Engineer: What surface does this minibinder cover on its target, a 2'-5' RNA ligase from Tersicoccus?

Analyst: A largely hydrophobic patch formed by an exposed strand edge, a neighboring helix and nearby loops. All structures and outcomes here are computed predictions, not laboratory measurements.

Engineer: The target sequence is: MPAHSIEFTLDPDADDAVRSDWDALLGADLPSAGAHRSASNRPHVTVIAATSVPARLQDEAVRRLAPLLPLPVRWGGLVLFGARRLVLARLIEVDRALTDVVHGLQEEAVDVAADPHRAWVPHVTLCRRLDPVRVGDALGVLPLVPEAAPSLLGLRRWDPEERTVTPLAGA

The starting binder, our first parent sequence, is: DDDIALVEIYVYKDGRLDLYYYDGDGEEIASETVSSFSELLKIILKHKGKIFIIRPASKDDEEPFVLVLSSSDDDDDDD

What happens with Leu41Ile in the binder's first helix and Glu62Asp in a loop?

Analyst: The pair is predicted to diminish binding sharply. Leu41 rests against target Pro132 and Val133, whereas Ile41 keeps only Val133, and the binder shifts. Branching near the backbone may fit poorly here. Position 62 has no steady contact either way.

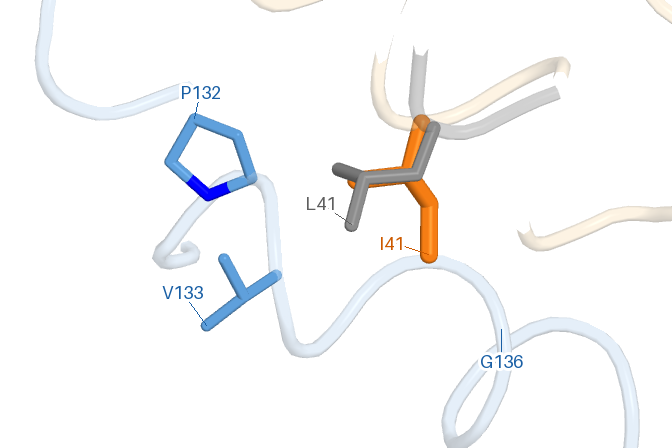
Leu41Ile beside target Pro132, Val133 and Gly136, with the old side chain gray, the new one orange and target residues blue. Only one of the repeated predictions is pictured each time, with dashes for its possible hydrogen bonds; a bond that most other predictions lack is treated as absent in the text.

Engineer: And Ile53Tyr in the fourth strand, with Glu63Ala in a loop and Leu67Phe in the second helix?

Analyst: These are expected to hurt badly. No reliable placement emerges for the binder. Of the original residues, only Ile53 holds a steady contact, with target Leu91, so a tyrosine ring might crowd that spot.

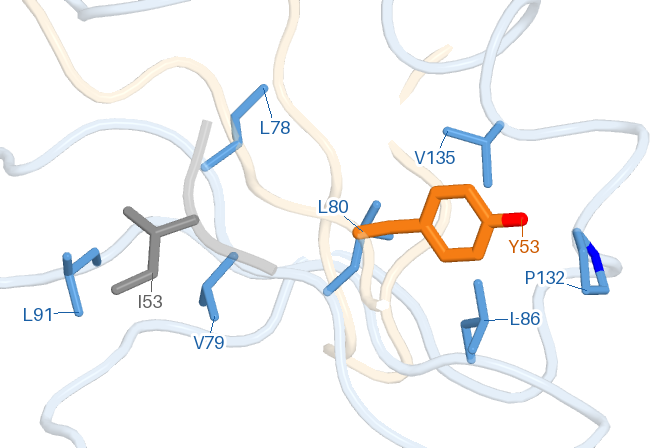
Ile53Tyr near target Leu78, Val79 and Leu91.

Engineer: What about Leu41Arg with Phe65Tyr in the second helix?

Analyst: A steep loss of binding is predicted. Arg41 only grazes target Pro132 and Val133, nonpolar neighbors that probably suit a long, charged side chain poorly. The binder shifts, and Tyr65 gains contact with target Leu144 without making up the difference.

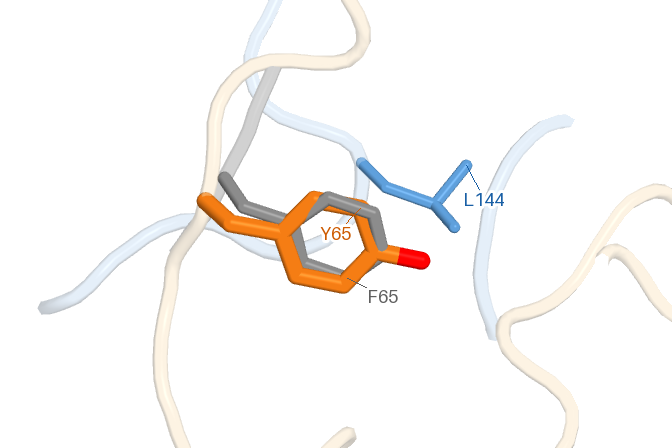
Phe65Tyr beside target Leu144.

Engineer: How does the loop swap Lys59Arg fare with Leu67Tyr?

Analyst: Predicted binding is essentially unchanged, so the parent sequence stays. Position 59 still lacks a steady contact. As the binder shifts, Tyr67 gains a hydrogen bond to the backbone of target Val94, but a new bond need not bring a net benefit.

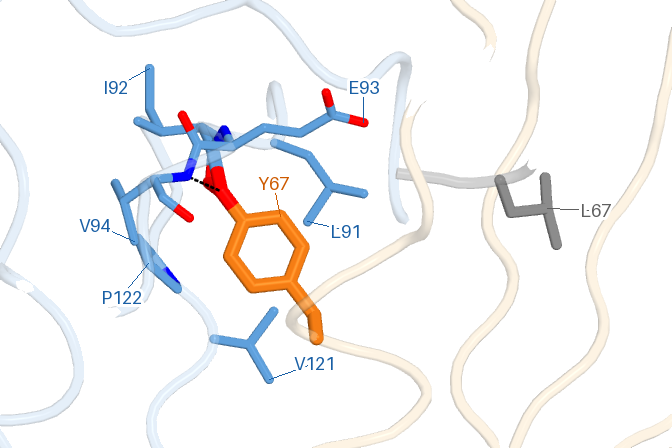
Leu67Tyr near target Glu93 and Val94.

Engineer: And Phe52Lys in the fourth strand, with Lys59Ala?

Analyst: That is expected to hurt severely. The binder's position becomes uncertain. Phe52 pairs backbone to backbone with target Leu80 and also lies against it, packing that a charged lysine may not sustain. Lys59 has no steady contact to lose.

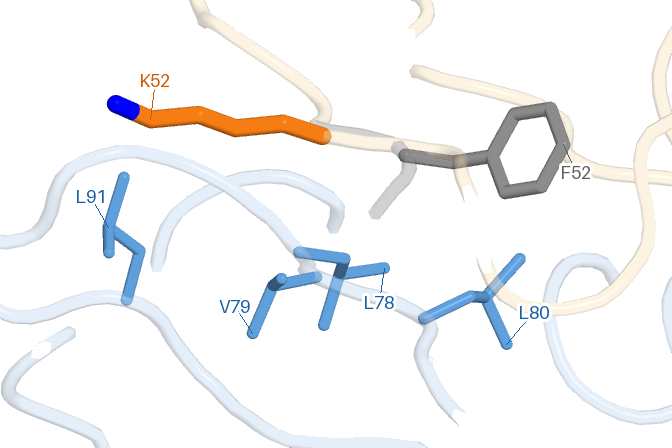
Phe52Lys near target Val79 and Leu80.

Engineer: What of Ile51Met on that strand, with loop swaps Gly49Lys and Pro64Leu?

Analyst: Together they are predicted to diminish binding greatly. No dependable arrangement appears. In the parent sequence, Gly49 brushes target Gly82 and Ala83, Ile51 brushes target Val79 through Phe81, and Pro64 has no steady partner. Losing glycine and proline could reshape the loops, though these faint contacts cannot settle the cause.

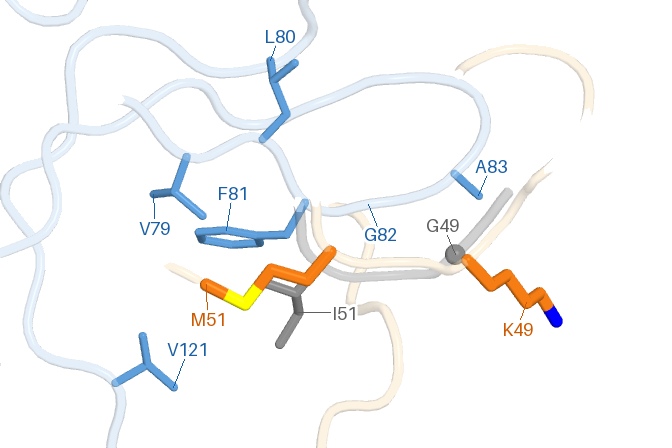
Ile51Met and Gly49Lys along target Val79 through Ala83.

Engineer: How about Ser36Thr, just before the first helix, with Leu41Ala and Ile53Val?

Analyst: This combination is predicted to boost binding, and it becomes the parent sequence. Ala41 keeps target Pro132 and Val133, Val53 only skims target Leu91 and its neighbors, and Thr36 has no steady contact. The binder shifts: its Phe37 gains target Gly136, and its Ile44 trades target Val135 for Leu86 and Pro132. Smaller side chains may let the helix settle better, but no single swap can take the credit.

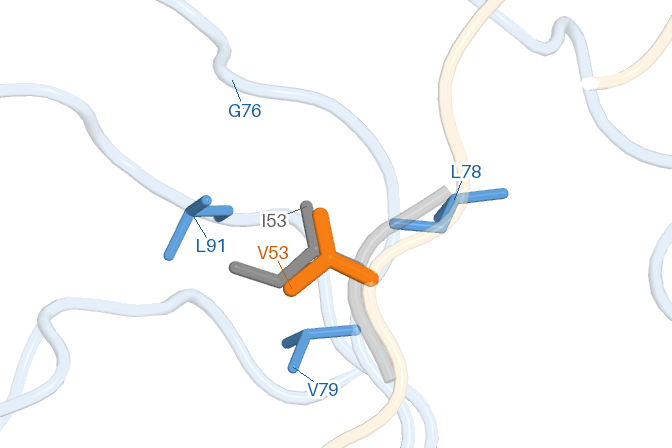
Ile53Val near target Gly76, Leu78, Val79 and Leu91.

Engineer: From there, what do Ala41Trp and the loop swap Asp61Ile do?

Analyst: They are expected to hurt considerably. The binder finds no convincing placement. Tryptophan probably needs more room than alanine's site against target Pro132 and Val133 offers. Asp61 has only slight contact with target Val145.

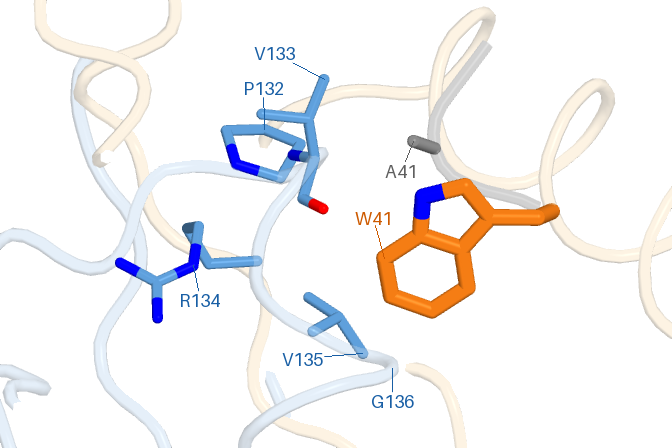
Ala41Trp near target Pro132, Val133 and Gly136.

Engineer: And Leu45Val in the first helix, Lys50Gln in a loop, and Phe65Met?

Analyst: The prediction is greatly diminished binding. Position 45 keeps target Pro132, and position 50 still grazes target Leu80 and Phe81. In this parent sequence, Phe65 has both packing and a backbone hydrogen bond with target Leu144. Met65 meets target Glu93 instead, so the shifted binder may have lost useful support.

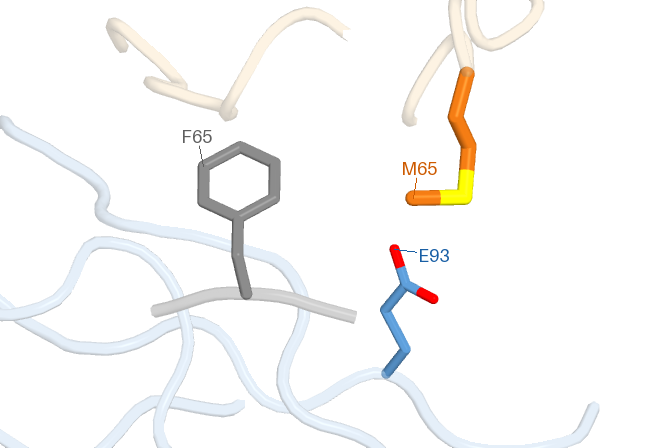
Phe65Met beside target Glu93.

Engineer: What about Leu45Trp with loop swaps Glu62Val and Pro64Trp?

Analyst: Expect these to hurt heavily. Trp45 retains target Pro132, but position 62 loses its light touch on target Val145, and position 64 gives up target Glu147 for a brush with Glu93. Binder Ile54 also loses its packing against target Leu78, suggesting that the accompanying shift disturbs the strand interface.

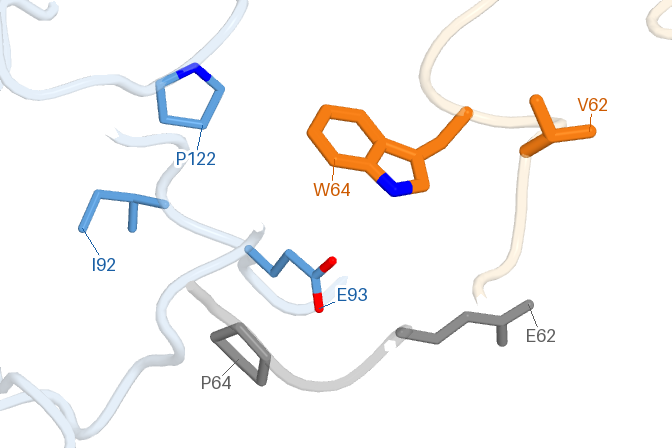
Pro64Trp and Glu62Val with target Ile92, Glu93 and Pro122.

Engineer: And Ser72Phe with Asp79Phe, in the binder's tail?

Analyst: This round is predicted to diminish binding, though less drastically. Phe72 gains contacts with target Ala119 and Val121, while position 79 has no steady partner before or after. The binder shifts and its Phe65 loses packing against target Leu144. The added hydrophobic contact apparently does not pay for the rearrangement.

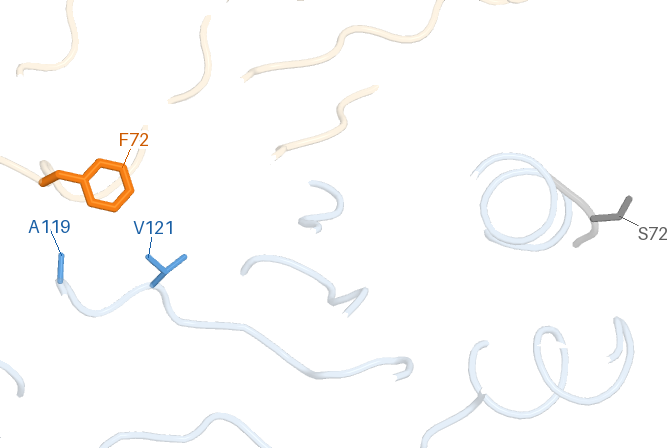
Ser72Phe beside target Ala119 and Val121.

Engineer: How does Phe52Val do with Val66Ile in the second helix?

Analyst: A large drop in binding is expected. Val52 preserves the backbone bond and packing with target Leu80, but position 66 leaves target Leu142 and Pro143 to skim Arg96 and Thr99. Binder Phe37, Ala41 and Ile44 lose target Gly136, Val133 and Pro132, respectively. Keeping that strand bond seems insufficient when the helix slips.

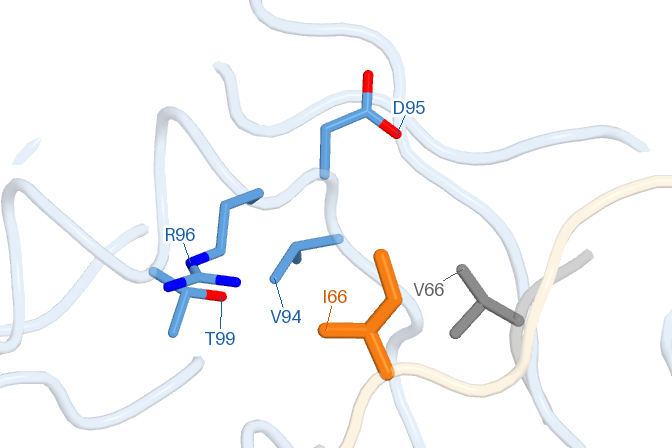
Val66Ile near target Arg96 and Thr99.

Engineer: What about Leu45Trp and Lys50Ile, with Pro56Phe in the fourth strand?

Analyst: These are predicted to diminish binding markedly. No trustworthy arrangement emerges. Compact Pro56 nestles against target Leu144 and Val145, and Leu45 against target Pro132, so large rings could crowd either site. Lys50 only brushes the target's strand.

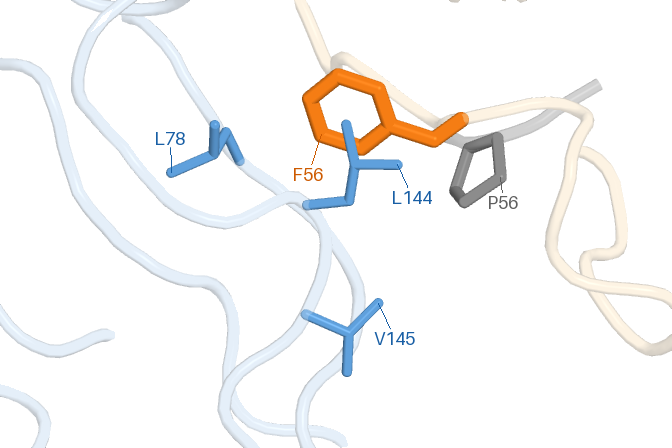
Pro56Phe near target Leu78, Leu144 and Val145.

Engineer: And Lys50Met with Leu69Asn in the second helix?

Analyst: Binding is expected to stay about level, and the parent sequence stands. Met50 grazes target Leu80 and Phe81 as lysine does, adding Gly82. Asn69 gives up leucine's contact with target Gly140. Both positions look peripheral, unless their effects cancel.

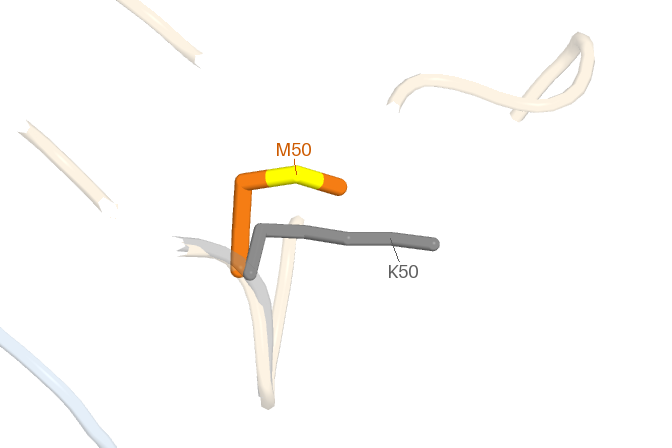
Lys50Met, with no target residue close enough to be drawn.

Engineer: What do Phe37Tyr in the first helix and Asp79Phe do?

Analyst: The pair is expected to help, and both swaps are kept. Tyr37 preserves the aromatic packing against target Gly136 and Leu139, while Phe79 has no steady contact. The binder shifts, and its Phe65 loses packing against target Leu144, so that contact appears dispensable. The contacts do not explain the gain.

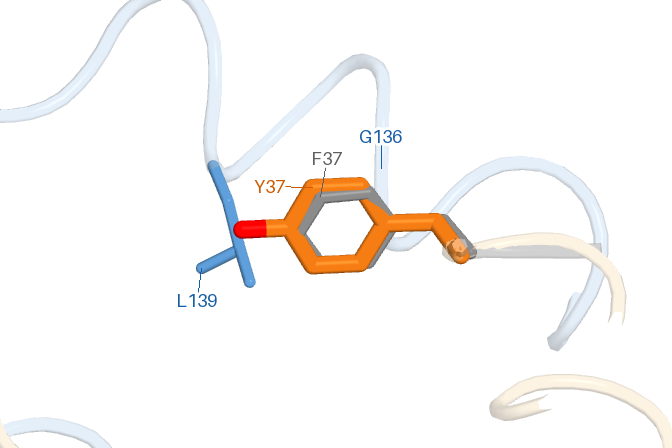
Phe37Tyr beside target Gly136 and Leu139.

Engineer: Which design comes out best overall?

Analyst: That one, carrying Ser36Thr, Phe37Tyr, Leu41Ala, Ile53Val and Asp79Phe. It is predicted to bind better than the start, with a confidently modelled interface.

Its sequence is: DDDIALVEIYVYKDGRLDLYYYDGDGEEIASETVSTYSELAKIILKHKGKIFVIRPASKDDEEPFVLVLSSSDDDDDDF

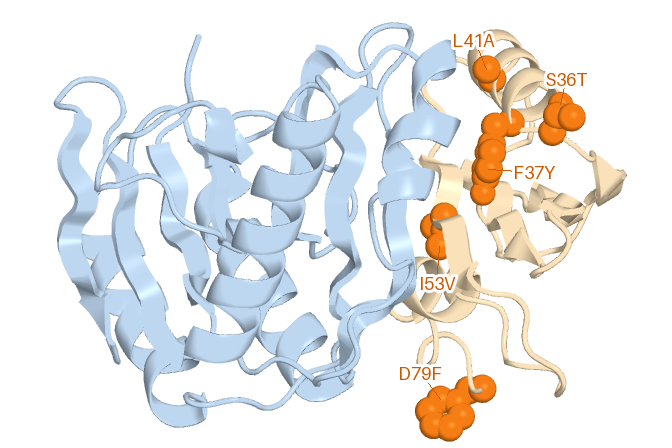
The final complex, with the target pale blue, the binder pale orange and side chains that differ from the start as orange spheres.

Engineer: So what does this target want from a binder?

Analyst: The predictions favor strand pairing beside a snug hydrophobic helix. Binder Gly49, Phe52 and Ile54 form backbone hydrogen bonds with target Gly82, Leu80 and Leu78, respectively. Nonpolar side chains support that pairing: Phe52 against target Leu80, Val53 against Leu91, Ile54 against Leu80 and Leu139, and Pro56 against Leu144 and Val145.

On the binder's helix, they favor an aromatic at 37 over target Gly136 and Leu139, a small residue at 41 against Pro132 and Val133, and aliphatic Ile44 and Leu45 around Pro132.

Since swaps always come in groups, the warnings are inferences: avoid charge at binder positions 41 and 52, large rings at 41, 45, 53 and 56, and new peripheral contacts that come at the expense of the central helix and strand.